# Fitting a nanobody to UPF0102 protein D5S17_23030

A surface that mixes nonpolar side chains, charged groups and exposed backbone sets a binder a chemical problem: it must displace water without leaving polar atoms buried and unpaired. Here that surface belongs to UPF0102 protein D5S17_23030 from Pseudonocardiaceae, and the binder is a nanobody (VHH). All structures and outcomes are computed, not measured, and reflect a model's assessment of the interface.

Target sequence: MTTTATAELGTAGEQLATDHLTGHGMVILARNWRGRNGELDVIATDGDQLIVCEVKTRRAATVALPEDAVDDAKARRIRTLAQEWLDSHGLNACAVRYDIIAIIWPPDGTPQLRHIEEAF

Starting nanobody: EVQLQESGGGLVQAGGSLRLSCAASGSTVSDNAAGWYRQAPGKQREVVAVILRNGILFYVDSVKGRFTISRDNAKNTVYLQMNSLKPEDTAVYYCNVARGGEVSPEEWGKGTLVTVSS

Modelled complex:
Amino acid sequence: MTTTATAELGTAGEQLATDHLTGHGMVILARNWRGRNGELDVIATDGDQLIVCEVKTRRAATVALPEDAVDDAKARRIRTLAQEWLDSHGLNACAVRYDIIAIIWPPDGTPQLRHIEEAF
Amino acid sequence: EVQLQESGGGLVQAGGSLRLSCAASGSTVSDNAAGWYRQAPGKQREVVAVILRNGILFYVDSVKGRFTISRDNAKNTVYLQMNSLKPEDTAVYYCNVARGGEVSPEEWGKGTLVTVSS
């Protein structure tokens, strides 16, 4: 796999994640939003709250991988970026939920998607 | 089944105004978030404005101060008032209502065409 193929996998995974979210009745508000100190993958709403969704895509592993988790430092960074986004849009009163969409996308197979609500 | 019908598009000169309407059936607009989206030729569909169930409003940066989303619960209708229109606003406009996974995003309606001439 080349570096370009890895970037294309990430882009495809984000598209699959947004299709999943909209298929479950959510509205996508932003993708790949760059704030002061990082980037948010997907920002959506279910009508009542903001859902900030981290998307993790990988090929089926031949080696055991750690859980697709967001560590405490990254969680804090994402929450700070989410507040920055809310401030820029005047949405400070909106509740926020933080999700993970984990995708395993084998080279020759069907992607497998797990949506972990309130992951952090 | 929820059905959405957009109307109110047309040809307008830059600086002009249009009001789009989205009539919903099979779902209650007041119970859900509703939004307007647009797709220009050769581009992906993008969000324009969203009104949340609790009345909080979201606008993409390019339309802030020019567009206003609203709803009329008695008529089960969502509106988009578009002022100070620019040629860059030219697109097919679509509405959608969040329904908790009951409607596929691939089931968009026909939309309503807005053309802004310079």

Numbering runs sequentially along each chain, without an antibody scheme. Substitutions are always in the binder, and each mutant is compared with its parent, the best design so far.

## L52->H and I56->V

Both substitutions lie in CDR2. The starting design has no reliable pose, so the old residues have no assignable contacts. The mutant scores below the parent. It also lacks a dependable placement, leaving no structural explanation.

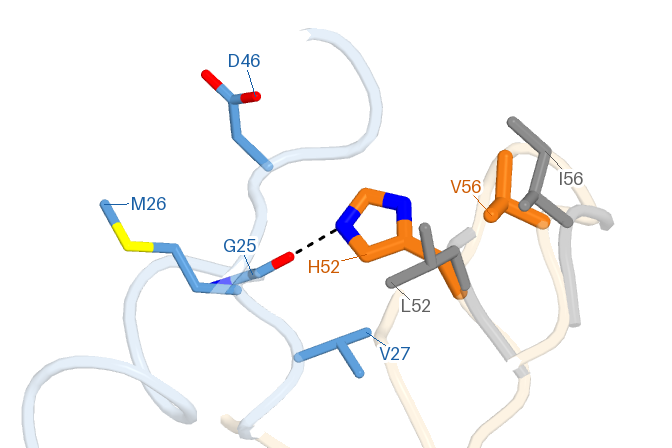
L52->H and I56->V near target G25, V27 and D46, with the parent laid onto the mutant's pose (old side chains gray, new ones orange, target residues blue). Here and below, any dashes link polar atoms that lie close in one sampled model; only those that persist from model to model count as bonds in the text.

## L52->S, F58->R, V103->Q and P105->Q

Four nonpolar residues without known partners, two in CDR2 and two in CDR3, become polar or charged. The predicted effect is negative. The pose stays uncertain, and no single change can be blamed.

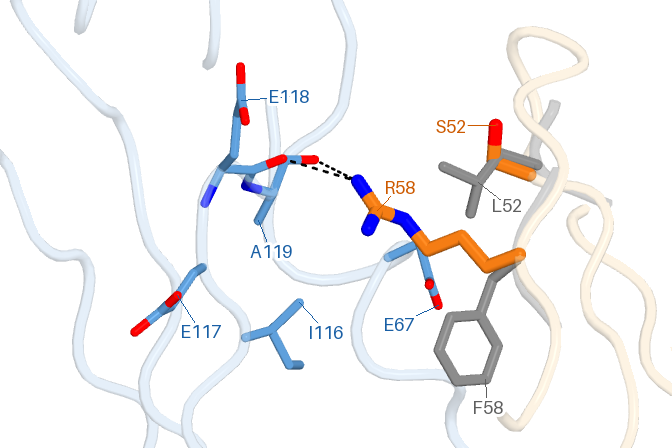
F58->R and L52->S with target E67 and I116 to A119, the parent laid onto the mutant's pose.

## L57->Y and G100->D

CDR2 receives an aromatic ring and CDR3 an acid, at positions with no established contacts. Predicted binding is weaker, and the nanobody still has no settled position.

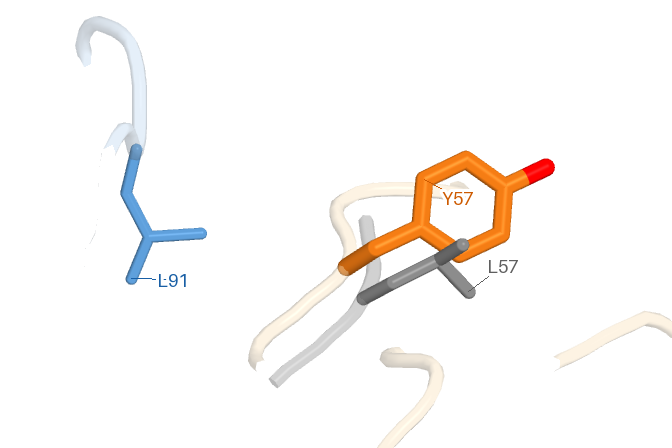
L57->Y beside target L91.

## R53->V and R99->T

The unplaced parent gives up an arginine from each of CDR2 and CDR3. This pair is predicted to be harmful. Lost positive charge could matter, but there is no trustworthy pose to support that reading.

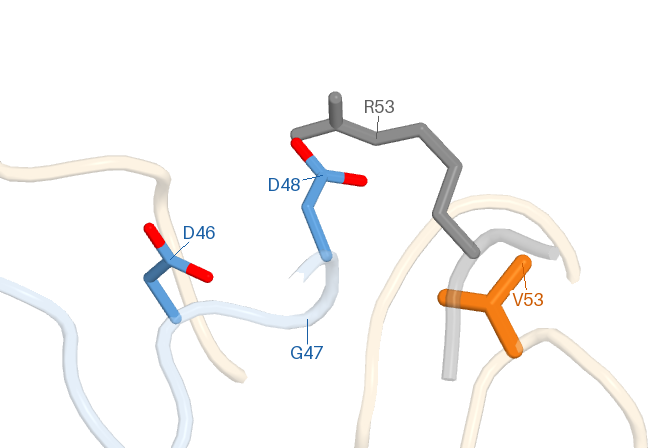
R53->V with target D46, G47 and D48.

## L57->M and G101->N

Methionine replaces a CDR2 leucine and asparagine a CDR3 glycine, neither with a known partner. The mutant scores below the starting design, which remains the parent. No reliable contacts emerge to explain why.

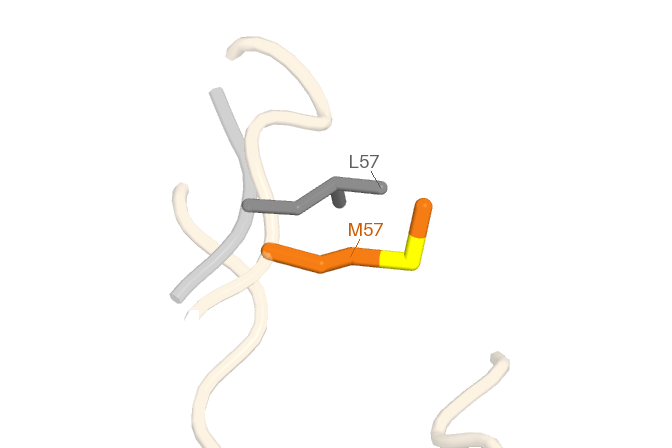
L57->M, with no target residue near enough to draw.

## A98->R and E102->R

Two arginines enter CDR3 in place of an alanine and a glutamate whose contacts are undefined. Predicted binding is far stronger, and this mutant becomes the parent.

A credible pose now appears. Binder R98 hydrogen-bonds to the backbone of target G25 and rests against target V27, while binder R102 lies against target H24. Arginine offers both a long aliphatic stem and hydrogen-bond donors, which may help anchor the loop. The credit belongs to the pair.

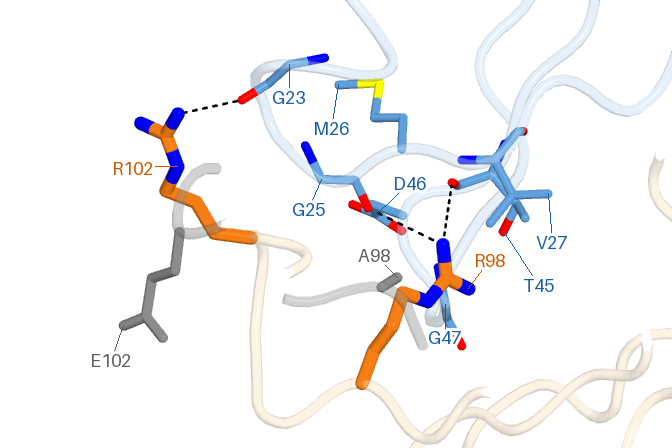
A98->R and E102->R with target G23, G25, V27 and D46.

## L52->S, F58->L and R98->L

In CDR2, L52 sits against target T45 and G47, and F58 against target L29, W85 and H89. In CDR3, R98 engages target G25 and V27. With all three replaced, the modelled interface deteriorates sharply.

The pose becomes uncertain again. Two packing residues shrink and leucine cannot supply a side-chain hydrogen bond, so several supports probably fail together.

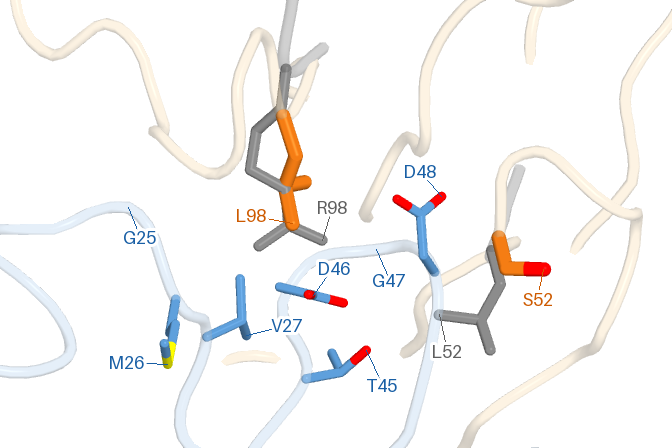
R98->L and L52->S with target G25, V27, T45 and G47.

## I56->F, F58->Y and G101->R

In CDR2, I56 covers target L91, A93 and C94, and F58 meets target L29, W85 and H89. G101 in CDR3 only grazes target H24 and G25. The predicted effect is negative.

F56 keeps the same partners, Y58 adds a hydrogen bond to the backbone of target L29 and contact with target L91, and R101 forms a salt bridge with target D48. These gains do not explain the decline, though burying the tyrosine hydroxyl may cost more than its bond returns.

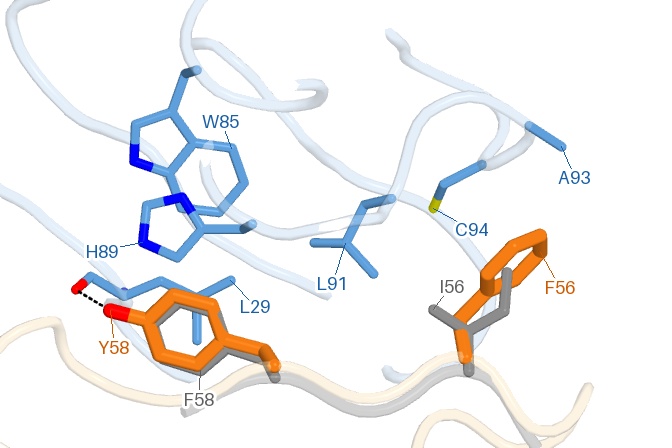
F58->Y and I56->F with target L29, W85, H89, L91, A93 and C94.

## I56->F, L57->I, R99->E and G101->R

In CDR2, I56 lies on target L91, A93 and C94, and L57 brushes target L91. In CDR3, R99 has no lasting partner and G101 skims target H24 and G25. The mutant scores above the parent, and all four substitutions carry forward.

F56 covers the same patch, I57 lightly touches target H89 and L91, and E99 makes no steady contact. R101 pairs with target D48, while binder R98 loses its packing against target V27. Since the previous mutant shares F56 and R101, the difference lies in retaining F58, adding I57 and E99, or both.

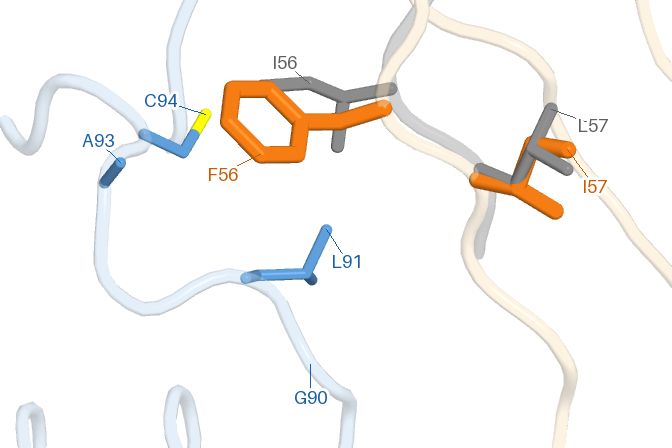
I56->F and L57->I with target G90, L91, A93 and C94.

## R53->K, I57->H, R101->Y and V103->A

R53 in CDR2 bonds backbone to backbone with target G47, and both it and R101 in CDR3 form salt bridges with target D48. Binder I57 grazes target H89 and L91, and V103 target G25. Predicted binding is weaker.

K53 preserves the arginine's interactions and H57 stays peripheral. Y101 leans on target G25 but gives up the salt bridge, and A103 has no steady partner. The missing charge pair is a plausible cause, though it is not isolated.

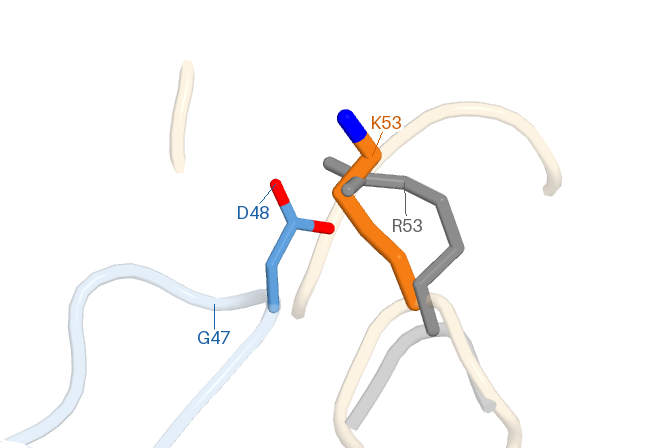
R53->K beside target G47 and D48.

## R98->H and G100->R

In this parent's CDR3, R98 hydrogen-bonds to the backbone of target G25 and D46 and lies against the latter, while G100 has no persistent contact. The modelled interface improves, and both substitutions are kept.

H98 rests on target V27, which binder framework residue V47 no longer packs against, and R100 forms a salt bridge with target D48. Moving the arginine along the loop may place its charge better while leaving a compact ring to cover the valine.

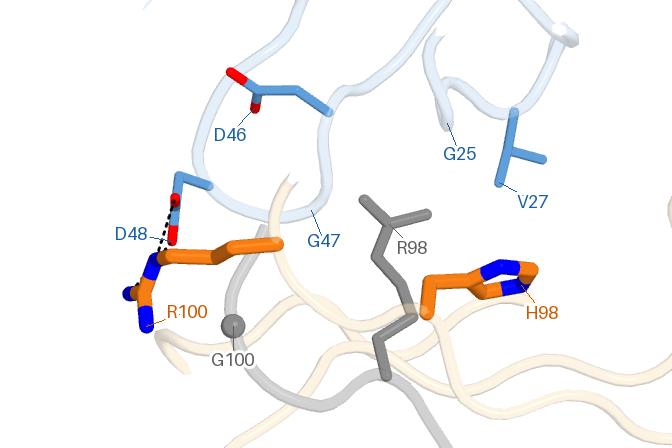
R98->H and G100->R with target G25, V27, D46 and D48.

## L52->I and I57->L

Two CDR2 residues become their isomers. L52 presses on target G47, and I57 just reaches target H89 and L91. The exchange is predicted to be harmful.

I52 makes only glancing contact with target T45, G47 and L50, and binder V47 loses its packing on target L29. L57 stays as marginal as before. Branching nearer the backbone may keep residue 52 from settling closely.

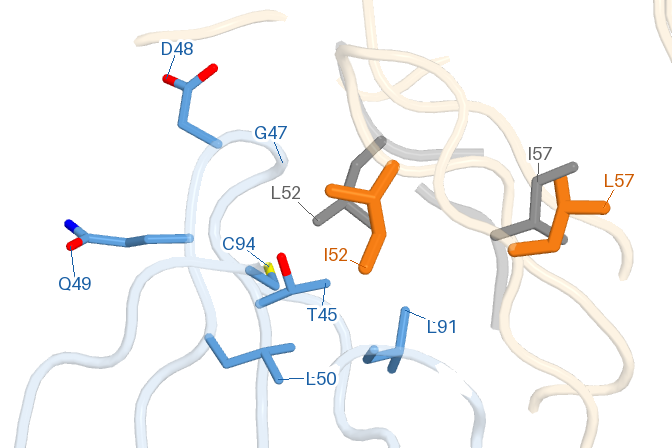
L52->I and I57->L with target T45, G47, L50 and L91.

## A33->H and F58->K

A33 in CDR1 sits against target G47, and F58 in CDR2 against target L29, W85 and H89. The mutant scores far below the parent.

No reliable pose survives. Lysine would bring charge to a largely nonpolar patch, and histidine may fit poorly against the target loop. Either could be responsible.

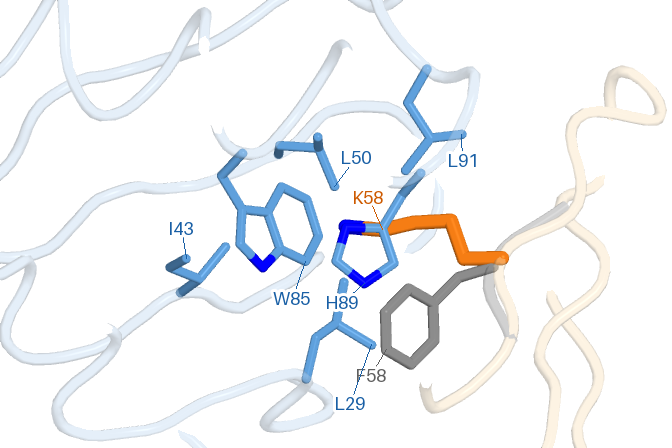
F58->K with target L29, W85, H89 and L91, the mutant laid onto the parent's pose.

## L52->Y and I57->M

In CDR2, L52 contacts target G47, while I57 brushes target H89 and L91. The predicted effect is strongly negative.

Y52 hydrogen-bonds to target T45 and spreads across target T45, G47, D48, Q49 and C94, while M57 grazes target L91. The broader contact does not account for the loss. A bulky, rigid ring may strain the fit.

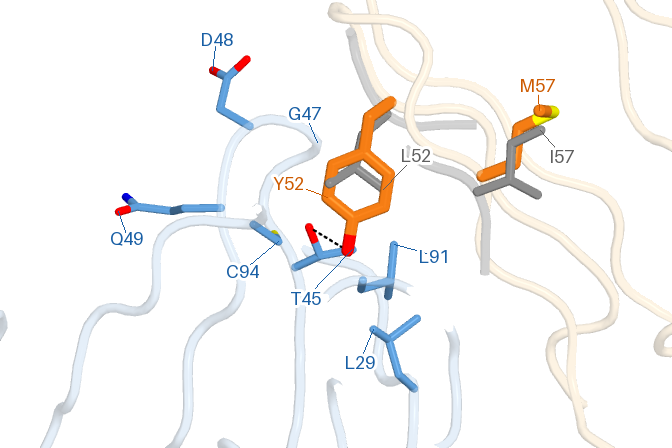
L52->Y and I57->M with target T45, G47, Q49, L91 and C94.

## A33->I, L52->M and R53->I

A33 in CDR1 and L52 and R53 in CDR2 all meet target G47. R53 also bonds to the backbone of target D46 and G47 and forms a salt bridge with target D48. Predicted binding is stronger, making this the new parent.

I33 spans target V27, T45, D46 and G47, and M52 reaches target T45, G47 and L50. I53 loses the salt bridge but keeps the backbone bond to target G47. Nearby, binder N54 gains its own backbone bond to that glycine and packs against target D48, and binder V50 meets target L29. Closer nonpolar packing and backbone pairing probably outweigh the lost charge pair.

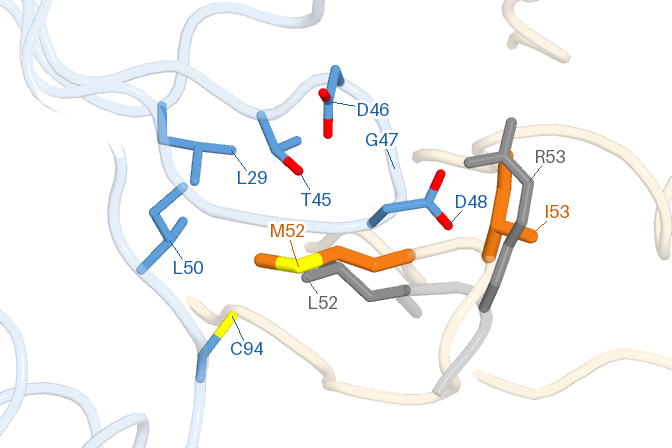
L52->M and R53->I with target T45, G47, D48 and L50.

## I53->N, F56->W, Y59->R and R100->L

In CDR2, I53 holds target G47, F56 covers target L91, A93 and C94, and Y59 skims target H89. R100 in CDR3 pairs with target D48. The modelled interface deteriorates greatly.

N53 and R59 retain the old contacts, but W56 loses target C94, and L100 trades the salt bridge for packing on target D46. Binder M52 and N54 no longer pack against target L50 and D48, respectively. Lost charge pairing and a looser fit probably both contribute.

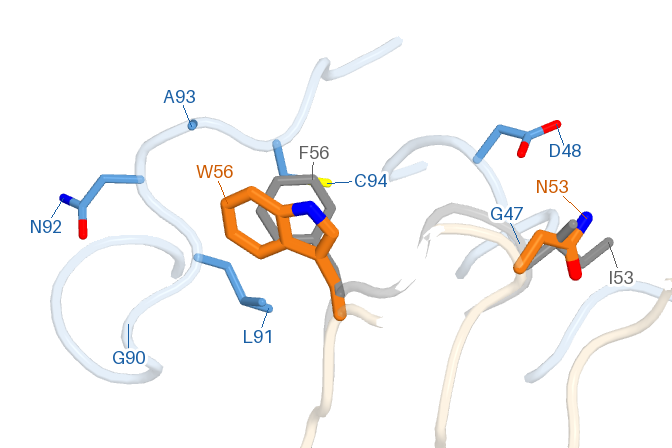
F56->W and I53->N with target G47, D48, L91, A93 and C94.

## F56->W and F58->S

Both CDR2 phenylalanines change: F56 lies on target L91, A93 and C94, and F58 on target L29, W85 and H89. Predicted binding is much weaker, so the parent stands.

W56 keeps its partners, and S58 touches target W85 and hydrogen-bonds to target H89. The pose shifts, and binder Q44 and D61 gain hydrogen bonds to target Q15 and W33. Binder I33 loses target T45 and D46, while M52 exchanges target G47 for L29. Removing the ring at 58 may let the nanobody slide into a poorer position, although W56 could share the blame.

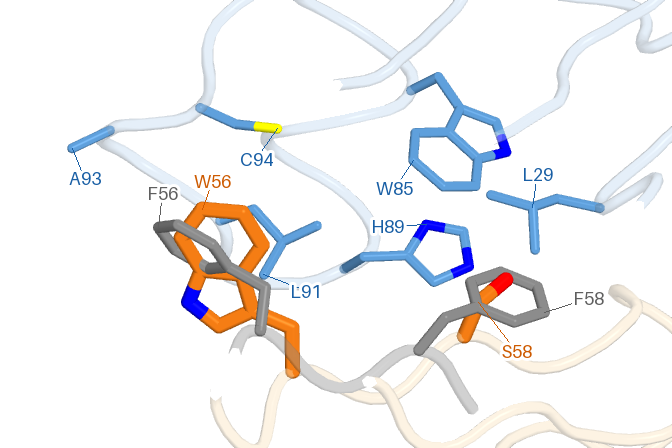
F56->W and F58->S with target L29, W85, H89, L91, A93 and C94.

## The final design

The best design is the A33->I, L52->M, R53->I mutant, which inherits F56, I57, H98, E99, R100, R101 and R102 from earlier substitutions. It scores far above the start, and its interface is modelled with confidence.

Final nanobody: EVQLQESGGGLVQAGGSLRLSCAASGSTVSDNIAGWYRQAPGKQREVVAVIMINGFIFYVDSVKGRFTISRDNAKNTVYLQMNSLKPEDTAVYYCNVHERRRVSPEEWGKGTLVTVSS

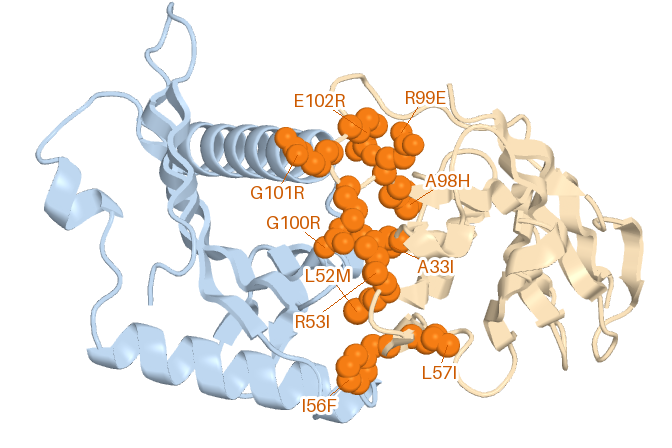
The final complex, with the target pale blue, the binder pale orange and side chains that differ from the start as orange spheres.

## What this target wants from a binder

The predictions favor nonpolar packing around an exposed target loop. Binder I33 and the flexible M52 cover target T45 and G47, while binder I53 and N54 pair with that glycine through their backbones. Phenylalanine is favored at binder 56, over target L91, A93 and C94, and at 58, against target L29, W85 and H89. Binder V47 and V50 add further cover on target L29.

In CDR3, the favored arrangement places H98 on target V27, R100 in a salt bridge with target D48, and R102 in a hydrogen bond to the backbone of target T22. From the binder's framework, D61 bonds to target H89 and K64 to the backbone of target S88.

The predictions disfavor every mutant that replaces F58, puts tryptophan at 56, or puts a small, beta-branched or aromatic residue at 52. They also disfavor those that remove a CDR3 arginine paired with target D48. Because the substitutions always come in groups, these preferences are inferences. Extra contacts alone do not ensure stronger predicted binding, as the tyrosine mutants at 52 and 58 show.